The target is a bacterial phosphohydrolase, and the chain shown may be only one domain of it.
Target sequence: MSDWLNRAMACAAIYHAGQTDKAGQDYIFHLKRVADRLSGDDQAVAWLHDIIEDTCYRMASLQQAFPVHIANAVDAMTKRGGESYATYLNRVKTNDMALRVKLADIADNSDPERLAKLDEKTRQRLKKKYETALEILLQEGE
Starting binder design: NKPHSPNYYEFLNQISEEELKEIFKKVAKRVKKFEKKNPNATPEEIDEFAMKAFDEIVSEFEKKYEEFKKALR

In silico complex, binder last:
């Protein structure tokens, strides 16, 4: 069990307050499902993985509140402005913790029950997006 | 700052979506009151208050769960 889990959840409670996913469900439920697929400090990273990208929480604050290995994983998972999706995913691959959390994130986003709430065109588009993402993330090589 | 028991972490892993929503709503409400009373609070002070509030609220829910389990035995 991670010593950082309760702190990560407290931050999520504050900074993701009132946010919803595309289906109108509270965003925190996505975070919980991602964390539930993981163990140890990976769970804390799961709760934090979108906090820099989607809220006013700053990386400097996260670096002060959490150990460097958690902060680095969240930083790796934070897409930069103007960055291609492929460049982003290749950065995620360089951090083992970020990779594990990103794979769990994709698993939740591609859950058939969640995708079934979307129209057919959107569902097929997202299925292909996640298939392409997995090809990049799981590709062995240089 | 205090270490939490294994029962605390077991509760967190078993928490229902309804319980999670209720806990997070209570934490957000307490932090909002703190920010109103402390308009010059730093981000660090807000984060420390939020963690303490989260710990207290989760502990209240965990105690009720443990009392319920004992009543079933």
């Amino acid at each position: 069990m991670s010593d950082w889990l309760n702190r990560a959840m407290a931050c999520a409670a504050i900074y993701h307050a009132g946010q919803t996913d595309k289906a109108g469900q509270d965003y925190i439920f996505h975070l919980k499902r991602v964390a539930d697929r993981l163990s140890g400090d990976d769970q804390a990273v799961a709760w934090l993985h979108d906090i820099i990208e989607d809220t006013c929480y700053r990386m400097a604050s996260l670096q002060q509140a959490f150990p460097v290995h958690i902060a680095n994983a969240v930083d790796a998972m934070t897409k930069r402005g103007g960055e291609s999706y492929a460049t982003y995913l290749n950065r995620v691959k360089t951090n083992d913790m970020a990779l594990r959390v990103k794979l769990a994130d994709i698993a939740d986003n591609s859950d058939p029950e969640r995708l079934a709430k979307l129209d057919e065109k959107t569902r097929q588009r997202l299925k292909k997006k996640y298939e392409t993402a997995l090809e990049i993330l799981l590709q062995e090589g240089e | 700052n205090k270490p939490h028991s294994p029962n605390y972490y077991e509760f967190l892993n078993q928490i229902s979506e309804e319980e999670l929503k209720e806990i997070f709503k209570k934490v957000a409400k307490r932090v909002k009151k703190f920010e109103k009373k402390n308009p010059n609070a730093t981000p660090e002070e807000i984060d420390e208050f939020a963690m303490k509030a989260f710990d207290e609220i989760v502990s209240e829910f965990e105690k009720k769960y443990e009392e319920f389990k004992k009543a079933l035995r």
Every structure, contact and binding effect described here is computed; none has been measured.

Problem: The starting design is the first working design. Y9→F/K21→R removes a hydroxyl from an aromatic residue on the binder's first helix and exchanges one positive side chain for another on its second. What happens to predicted binding?

Solution: Predicted binding is improved, and the mutant becomes the working design. Y9 packs against target M1, whereas F9 lies only loosely near target S2 and D3. At position 21, lysine and arginine both form a salt bridge with target D26 and pack on F29, as suits a positive residue beside an acid. These contacts do not show where the gain comes from, and the two changes are not tested apart.

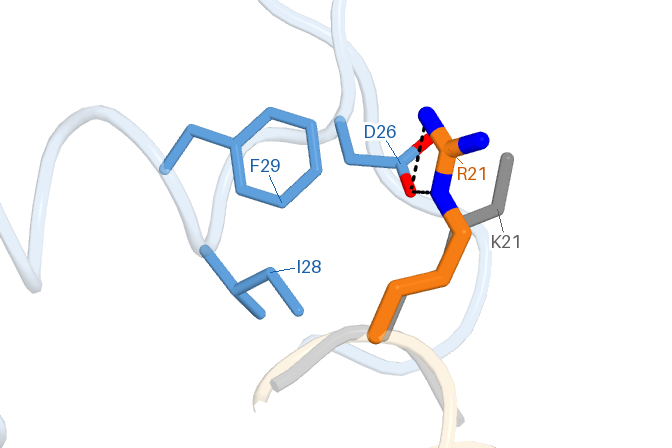
Close-up of K21→R, with the old side chain gray, the new one orange and target residues D26, I28 and F29 blue. In every panel, a dashed line is a polar contact in that particular model; the text counts only contacts that most of the models share.

Problem: N13→F/L20→M/V31→Q puts an aromatic ring on helix 1 and, on helix 2, swaps one greasy residue for another and a second for a polar amide. Does the mutant hold its place on the target?

Solution: Predicted binding is greatly reduced, so the working design stays. In it, N13 sits lightly beside target L5 and Q43, L20 packs on I28, F29, K32 and W47, and V31 packs on I14. The model finds no reliable placement for the mutant, so there are no new contacts to read. Polar glutamine may suit I14 poorly, but the three changes came together and none can be singled out.

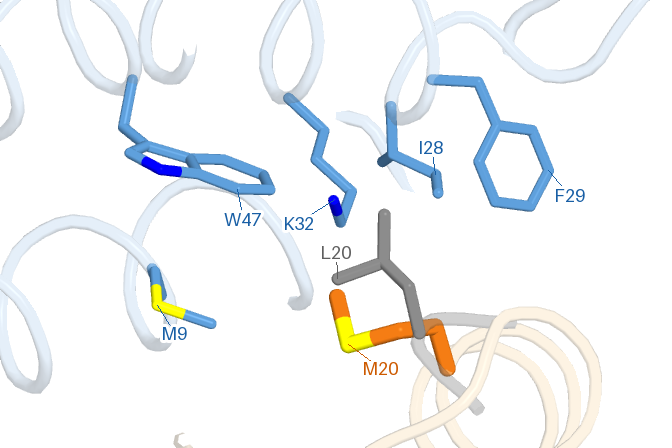
Close-up of L20→M with target residues M9, I28, F29, K32 and W47.

Problem: S16→Y/P43→Q places a large aromatic residue in the loop before helix 2 and a polar one on helix 3. Is this pair helpful, harmless or harmful?

Solution: The pair is predicted to be very harmful, and it is not kept. Both original residues touch the target only lightly, S16 near K32 and P43 near S61, so lost contact is a weak explanation. Tyrosine's bulk may crowd the loop, though that is a guess: the mutant has no trustworthy modelled position, and the changes are not separated.

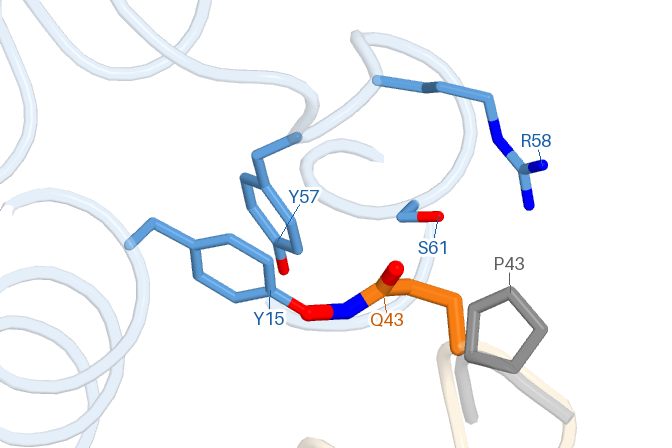
Close-up of P43→Q with target residues Y15, Y57, R58 and S61.

Problem: D55→K reverses the charge at one position on helix 3. Can lysine do aspartate's job?

Solution: Predicted binding is reduced, and D55 stays. The aspartate hydrogen-bonds to target N6, while the lysine has no lasting contact with the target. Elsewhere, F9 newly packs on L5 and M9, and L20 loses I28. As this is a single change, the loss belongs to it; the missing hydrogen bond is the likeliest reason, and the extra packing by F9 does not make up for it.

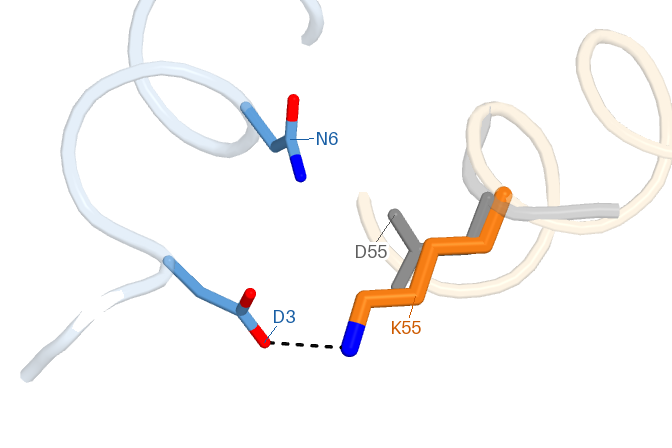
Close-up of D55→K with target residues D3 and N6.

Problem: E17→Q/V27→M/A50→F removes a charge and lengthens a greasy side chain on helix 2, and puts a large ring in place of a small residue on helix 3. How does the mutant fare?

Solution: It fares far worse in the prediction, and the working design is unchanged. There, E17 packs on target F29 and pairs with the positive charge of R33, V27 packs on A13, and A50 packs on I14. The mutant cannot be placed with confidence. Phenylalanine is much larger than alanine and may not fit against I14, but the result belongs to all three changes together.

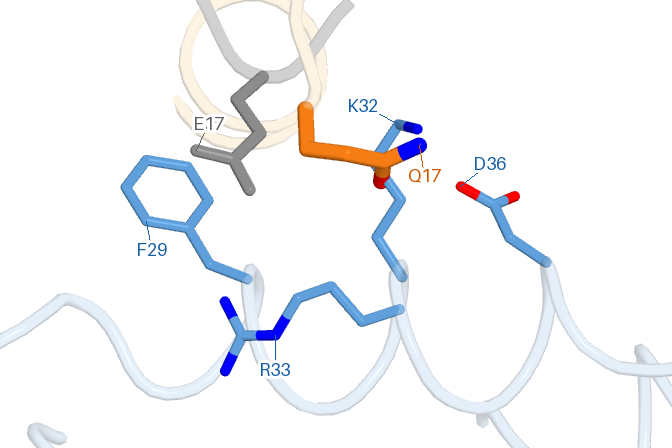
Close-up of E17→Q, the variant laid onto the earlier design's pose, with target residues F29, K32, R33 and D36.

Problem: F54→H trades one aromatic ring on helix 3 for a smaller, more polar one. Is being aromatic enough here?

Solution: Apparently not: predicted binding is greatly reduced, and F54 stays. The phenylalanine packs on target N6, M9 and A10. With histidine, the modelling no longer gives a dependable pose. This change was made alone, so the harm is its own, probably because a polar ring is a poorer match for the greasy side chains of M9 and A10.

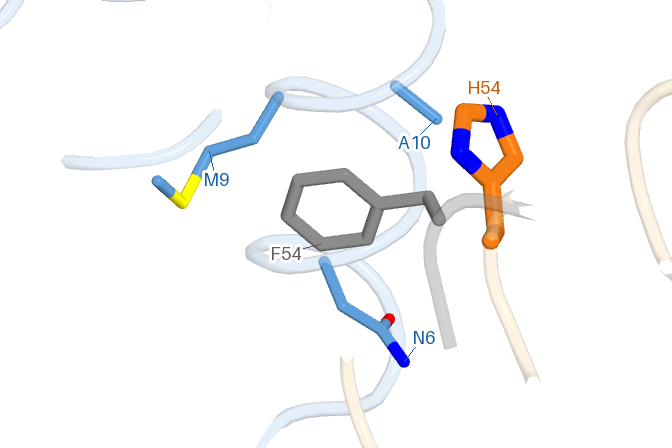
Close-up of F54→H, the variant laid onto the earlier design's pose, with target residues N6, M9 and A10.

Problem: Y8→N/K29→E/E44→A removes a ring from helix 1, reverses a charge on helix 2 and deletes a charge on helix 3. What is the combined effect?

Solution: Predicted binding is reduced, and none of the three is carried forward. The direct contacts hardly move: residue 8 stays loosely near target N6, residue 44 loosely near Q64, and residue 29 has no lasting contact either way. F9 gains packing on L5, while L20 loses I28. That mixed picture does not explain the drop, nor say which change causes it.

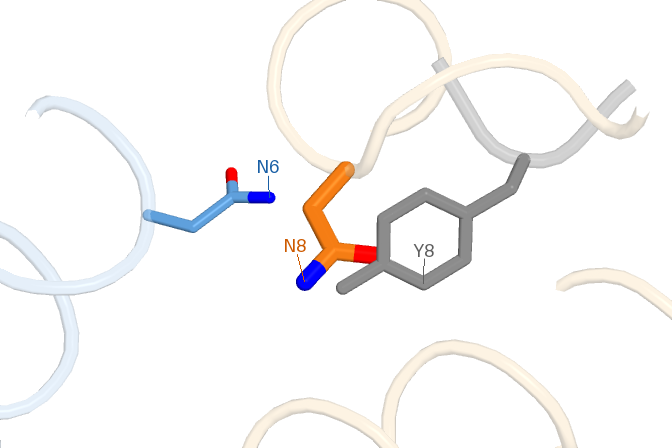
Close-up of Y8→N, the old binder laid onto the new pose, with target residue N6.

Problem: I15→T/S16→L/V31→T makes two greasy positions more polar and one polar position greasy, across the loop before helix 2 and helix 2 itself. Does the exchange pay?

Solution: It does not; the mutant is predicted to bind far less well, and the working design remains. In that design the backbone of I15 hydrogen-bonds to target K32, S16 sits lightly beside K32, and V31 packs on I14. No believable pose emerges for the mutant. Threonine is close to valine in size but more polar, which may suit I14 less, though the other two changes could be equally to blame.

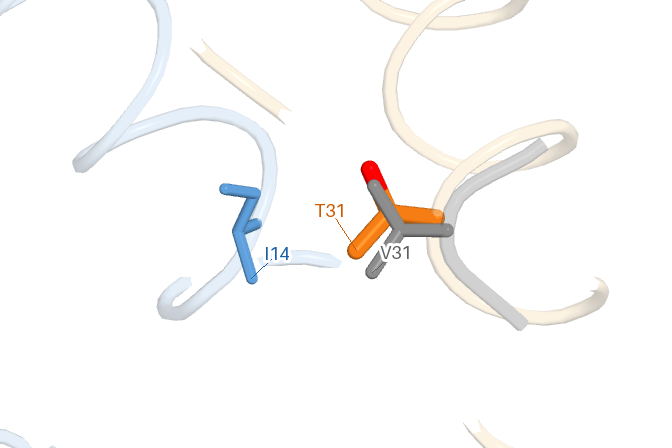
Close-up of V31→T with target residue I14.

Problem: M51→L replaces one greasy side chain on helix 3 with a more compact one. Does so mild a change matter?

Solution: It does: predicted binding is improved, and L51 enters the working design. Both residues pack on target N6 and R7, so the direct contact is kept. Elsewhere, A28 now packs on I14 and E44 hydrogen-bonds to Q64. The change stands alone and earns the credit, perhaps because the more compact side chain lets its neighbours settle better.

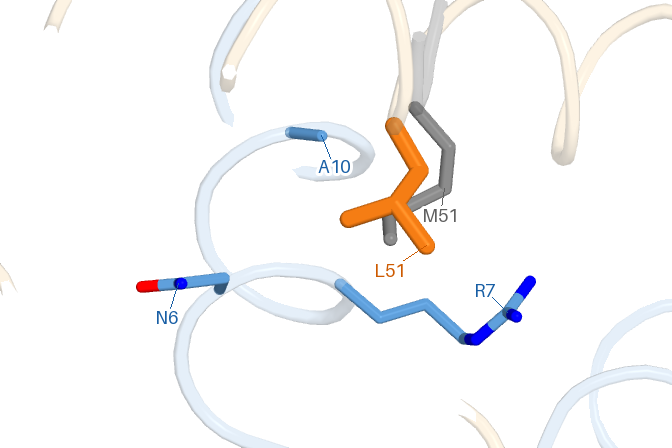
Close-up of M51→L with target residues N6, R7 and A10.

Problem: F24→L keeps a greasy residue on helix 2 but takes away its ring. Can the smaller side chain fill the same role?

Solution: Predicted binding is greatly reduced, and F24 stays. The phenylalanine packs on target M9, A13, I28 and W47; the leucine packs on I14 and A17 instead, and the whole binder shifts. Y8 gains a backbone hydrogen bond to N6 and packing on M9 and A10, but L20 loses F29 and K32, and R21 no longer packs on D26. Leucine is probably too small to fill the space the ring occupied.

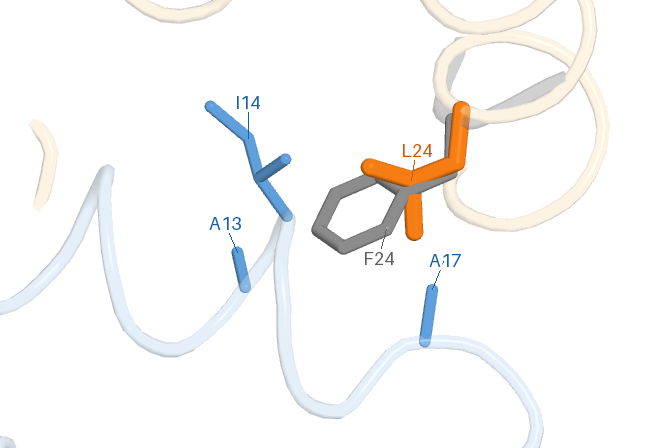
Close-up of F24→L, the old binder laid onto the new pose, with target residues A13, I14 and A17.

Problem: L12→G strips a whole side chain from helix 1. How much does the interface miss it?

Solution: Hardly at all: predicted binding is unchanged, though the mutant is not adopted. L12 packs on target M9, and glycine makes no lasting contact. Y8 takes up packing on M9, and F9 gains L5 and Q43, while Y8 loses N6, R21 loses its packing on D26, and A28 loses I14. The gains and losses seem to cancel.

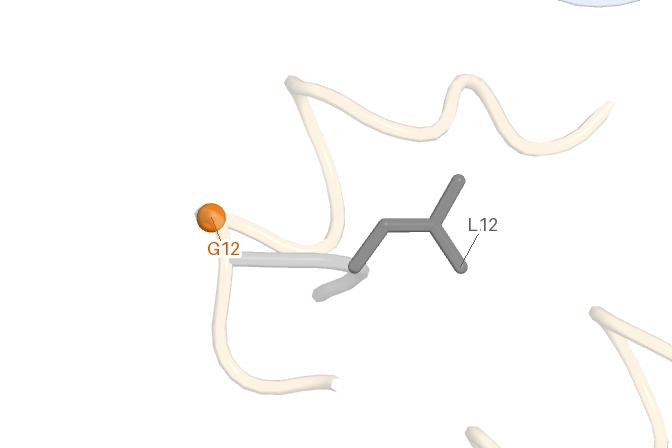
Close-up of L12→G, the old binder laid onto the new pose, with no target residue close enough to be drawn.

Problem: L12→M/V27→A/D47→Y alters greasy residues on helices 1 and 2 and puts a bulky, uncharged tyrosine in place of an acid on helix 3. Helpful, harmless or harmful?

Solution: Very harmful, according to the prediction, and the working design is kept. There, L12 packs on target M9, V27 packs on A13, and D47 hydrogen-bonds to Y15 and Y57 while packing on Y57. The mutant's position is too uncertain to give new contacts. Tyrosine is far larger than aspartate and may not fit between those partners, but no change is tested alone here.

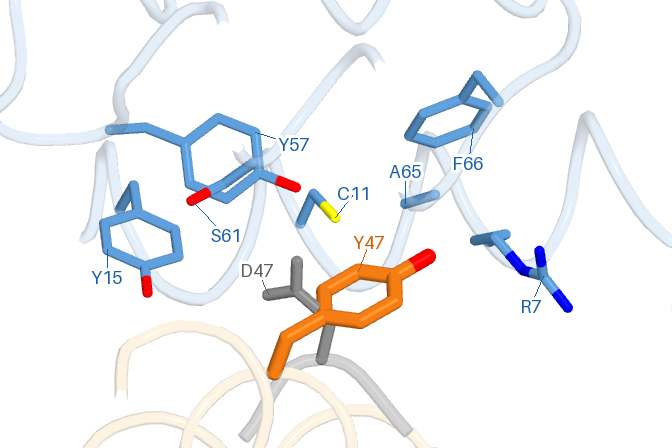
Close-up of D47→Y with target residues R7, C11, Y15, Y57, S61, A65 and F66.

Problem: H4→E/L20→V/K25→R adds an acid near the start of the chain, trims a greasy residue on helix 2 and swaps one positive residue there for another. Where does predicted binding go?

Solution: Predicted binding is improved, and all three changes join the working design. E4 lies lightly against target M1, where H4 had no lasting contact; V20 keeps L20's packing on F29 and K32; residue 25 stays clear of the target. Elsewhere, S5 gains a hydrogen bond to D3 and F9 gains packing on L5 and M9, while L12 loses M9 and A28 loses I14. The better seating of F9 may account for the gain, but it cannot be traced to one change.

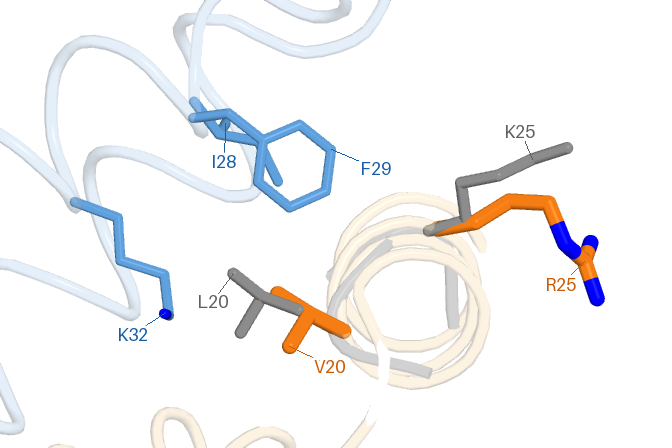
Close-up of L20→V and K25→R with target residues I28, F29 and K32.

Problem: F9→Y restores the hydroxyl that the starting design carried on helix 1. Is it welcome now?

Solution: It is predicted to be harmful, and F9 stays. The phenylalanine packs on target L5, M9, K32, A35, D36, Q43 and W47. Tyrosine keeps most of that packing but loses K32 and Q43. Its side chain hydrogen-bonds to D36 and to the backbone of K32 and D36, yet N13 loses its own bond to D36. The polar hydroxyl probably costs more in this largely greasy pocket than its new bonds return.

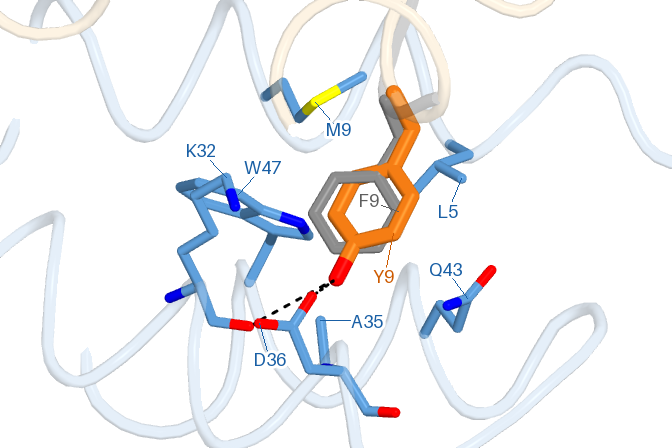
Close-up of F9→Y with target residues L5, M9, K32, A35, D36, Q43 and W47.

Problem: Y8→N/V58→A again takes the ring from position 8 and also trims a greasy residue on helix 3. What follows?

Solution: Predicted binding is greatly reduced, and neither change is kept. Residue 8 packs on target N6 before and after, and residue 58 has no lasting contact in either case. The visible losses lie nearby: S5 gives up its hydrogen bond to D3, and P6 its backbone hydrogen bond to N6. Asparagine, smaller and without a ring, may steady this end of the binder less well, but V58→A could share the blame.

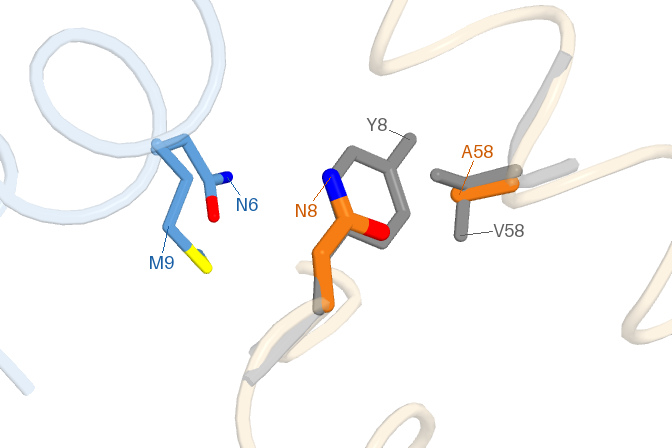
Close-up of Y8→N and V58→A with target residues N6 and M9.

Problem: A28→K/I46→M puts a long, charged side chain on helix 2 and a different greasy one on helix 3. Does the added reach help?

Solution: Predicted binding is reduced, and the pair is dropped. A28 rests lightly near target A13, I14 and A17; the side chain of K28 hydrogen-bonds to the backbone of A17 and packs on that residue. I46 sits lightly by I14 and Y15, whereas M46 has no lasting contact, and D47 loses its bond to Y15. The new hydrogen bond evidently does not cover the losses, which cannot be assigned to either change.

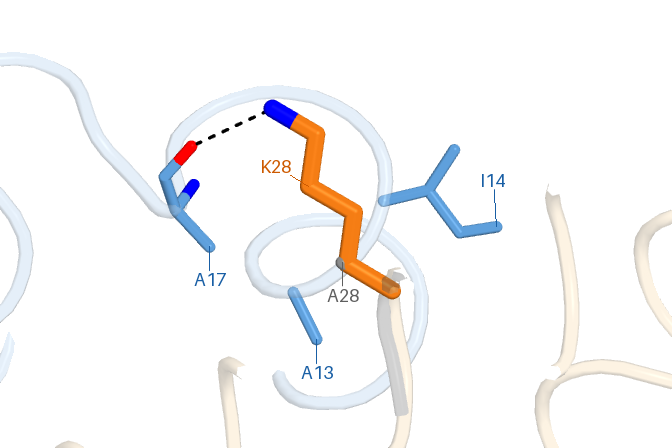
Close-up of A28→K with target residues A13, I14 and A17.

Problem: P6→E/N13→S/E17→K alters the loop before helix 1, shortens a polar residue on that helix and reverses a charge on helix 2. Can the interface absorb all three?

Solution: Not without cost: predicted binding is reduced, and the working design stands. The backbone hydrogen bond from P6 to target N6 is lost, leaving E6 loosely near M1 and N6. N13 hydrogen-bonds to K32 and D36, but S13, being shorter, only brushes them. Residue 17 packs on F29 either way, and S5 loses its bond to D3. The lost hydrogen bonds fit the decline, without showing which change matters most.

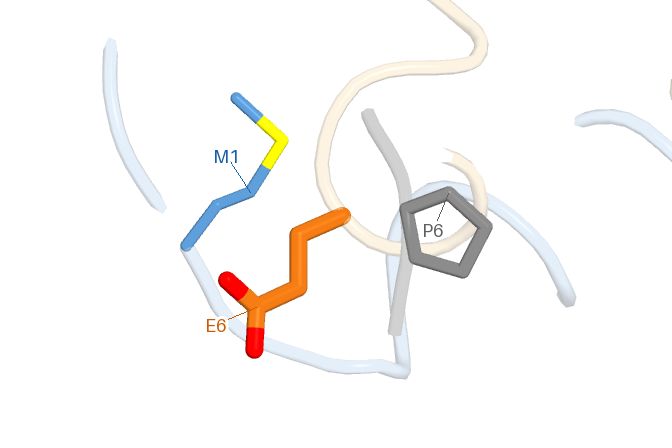
Close-up of P6→E with target residue M1.

Problem: F9→M/E17→L/A28→L replaces a ring on helix 1 with a flexible greasy chain and makes two positions on helix 2 greasier. Is more grease better?

Solution: No; predicted binding is greatly reduced, and the mutant is set aside. The binder's new methionine still packs on target L5, M9, A35, D36 and W47, but loses K32 and Q43. L17 packs on F29 as E17 did, and L28 packs on A17. Meanwhile S5 loses its bond to D3, and V27 its packing on A13. Methionine has no aromatic ring to fill the pocket, which may contribute, but the changes are not separated.

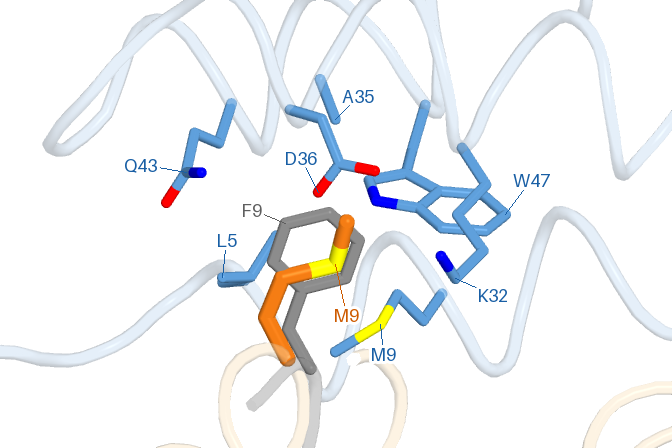
Close-up of F9→M with target residues L5, M9, K32, A35, D36, Q43 and W47.

The best design overall is therefore the mutant that brought in H4→E/L20→V/K25→R, on top of Y9→F/K21→R and M51→L. Its predicted binding is far better than that of the starting design, and its modelled pose is confident.
Final binder design: NKPESPNYFEFLNQISEEEVREIFRKVAKRVKKFEKKNPNATPEEIDEFALKAFDEIVSEFEKKYEEFKKALR

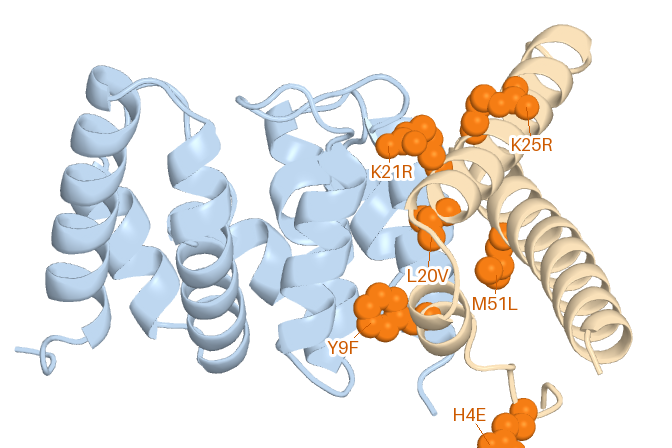
The whole final complex, with the target pale blue, the binder pale orange and the side chains that differ from the start shown as orange spheres.

Problem: What does this target want from a binder?

Solution: The predictions favor aromatic, greasy side chains at three binder positions. F24 and F54 have the clearest support, since leucine at 24 and histidine at 54 are each very harmful alone. F9 fills the pocket lined by target L5, M9, K32, A35, D36, Q43 and W47; adding a hydroxyl there is harmful, and methionine fails in company with other changes. Leucine is favored at 51, against N6 and R7.

Around these, the predictions favor charge and polarity where the target can answer them: a positive residue at 21 for D26, and acids at 47 for Y15 and Y57 and at 48 for R7, though position 48 is never varied. Lysine at 55 is harmful, even though aspartate's bond to N6 is not among the final design's main contacts. N13 reaches K32 and D36, and S5 and P6 help hold the start of the chain.

Other advice is more tentative, because the changes came in groups. Keeping V27 and V31 greasy, A28 and A50 small, S16 unchanged and Y8 aromatic agrees with every mutant tried, but none of these is proved alone. Valine at 20 is accepted within an improved group. L12 looks expendable, since glycine there leaves predicted binding unchanged.

What to avoid, then, is shrinking or polarizing the key rings, reversing charge at 55, and counting a new hydrogen bond as a gain before checking what it displaces.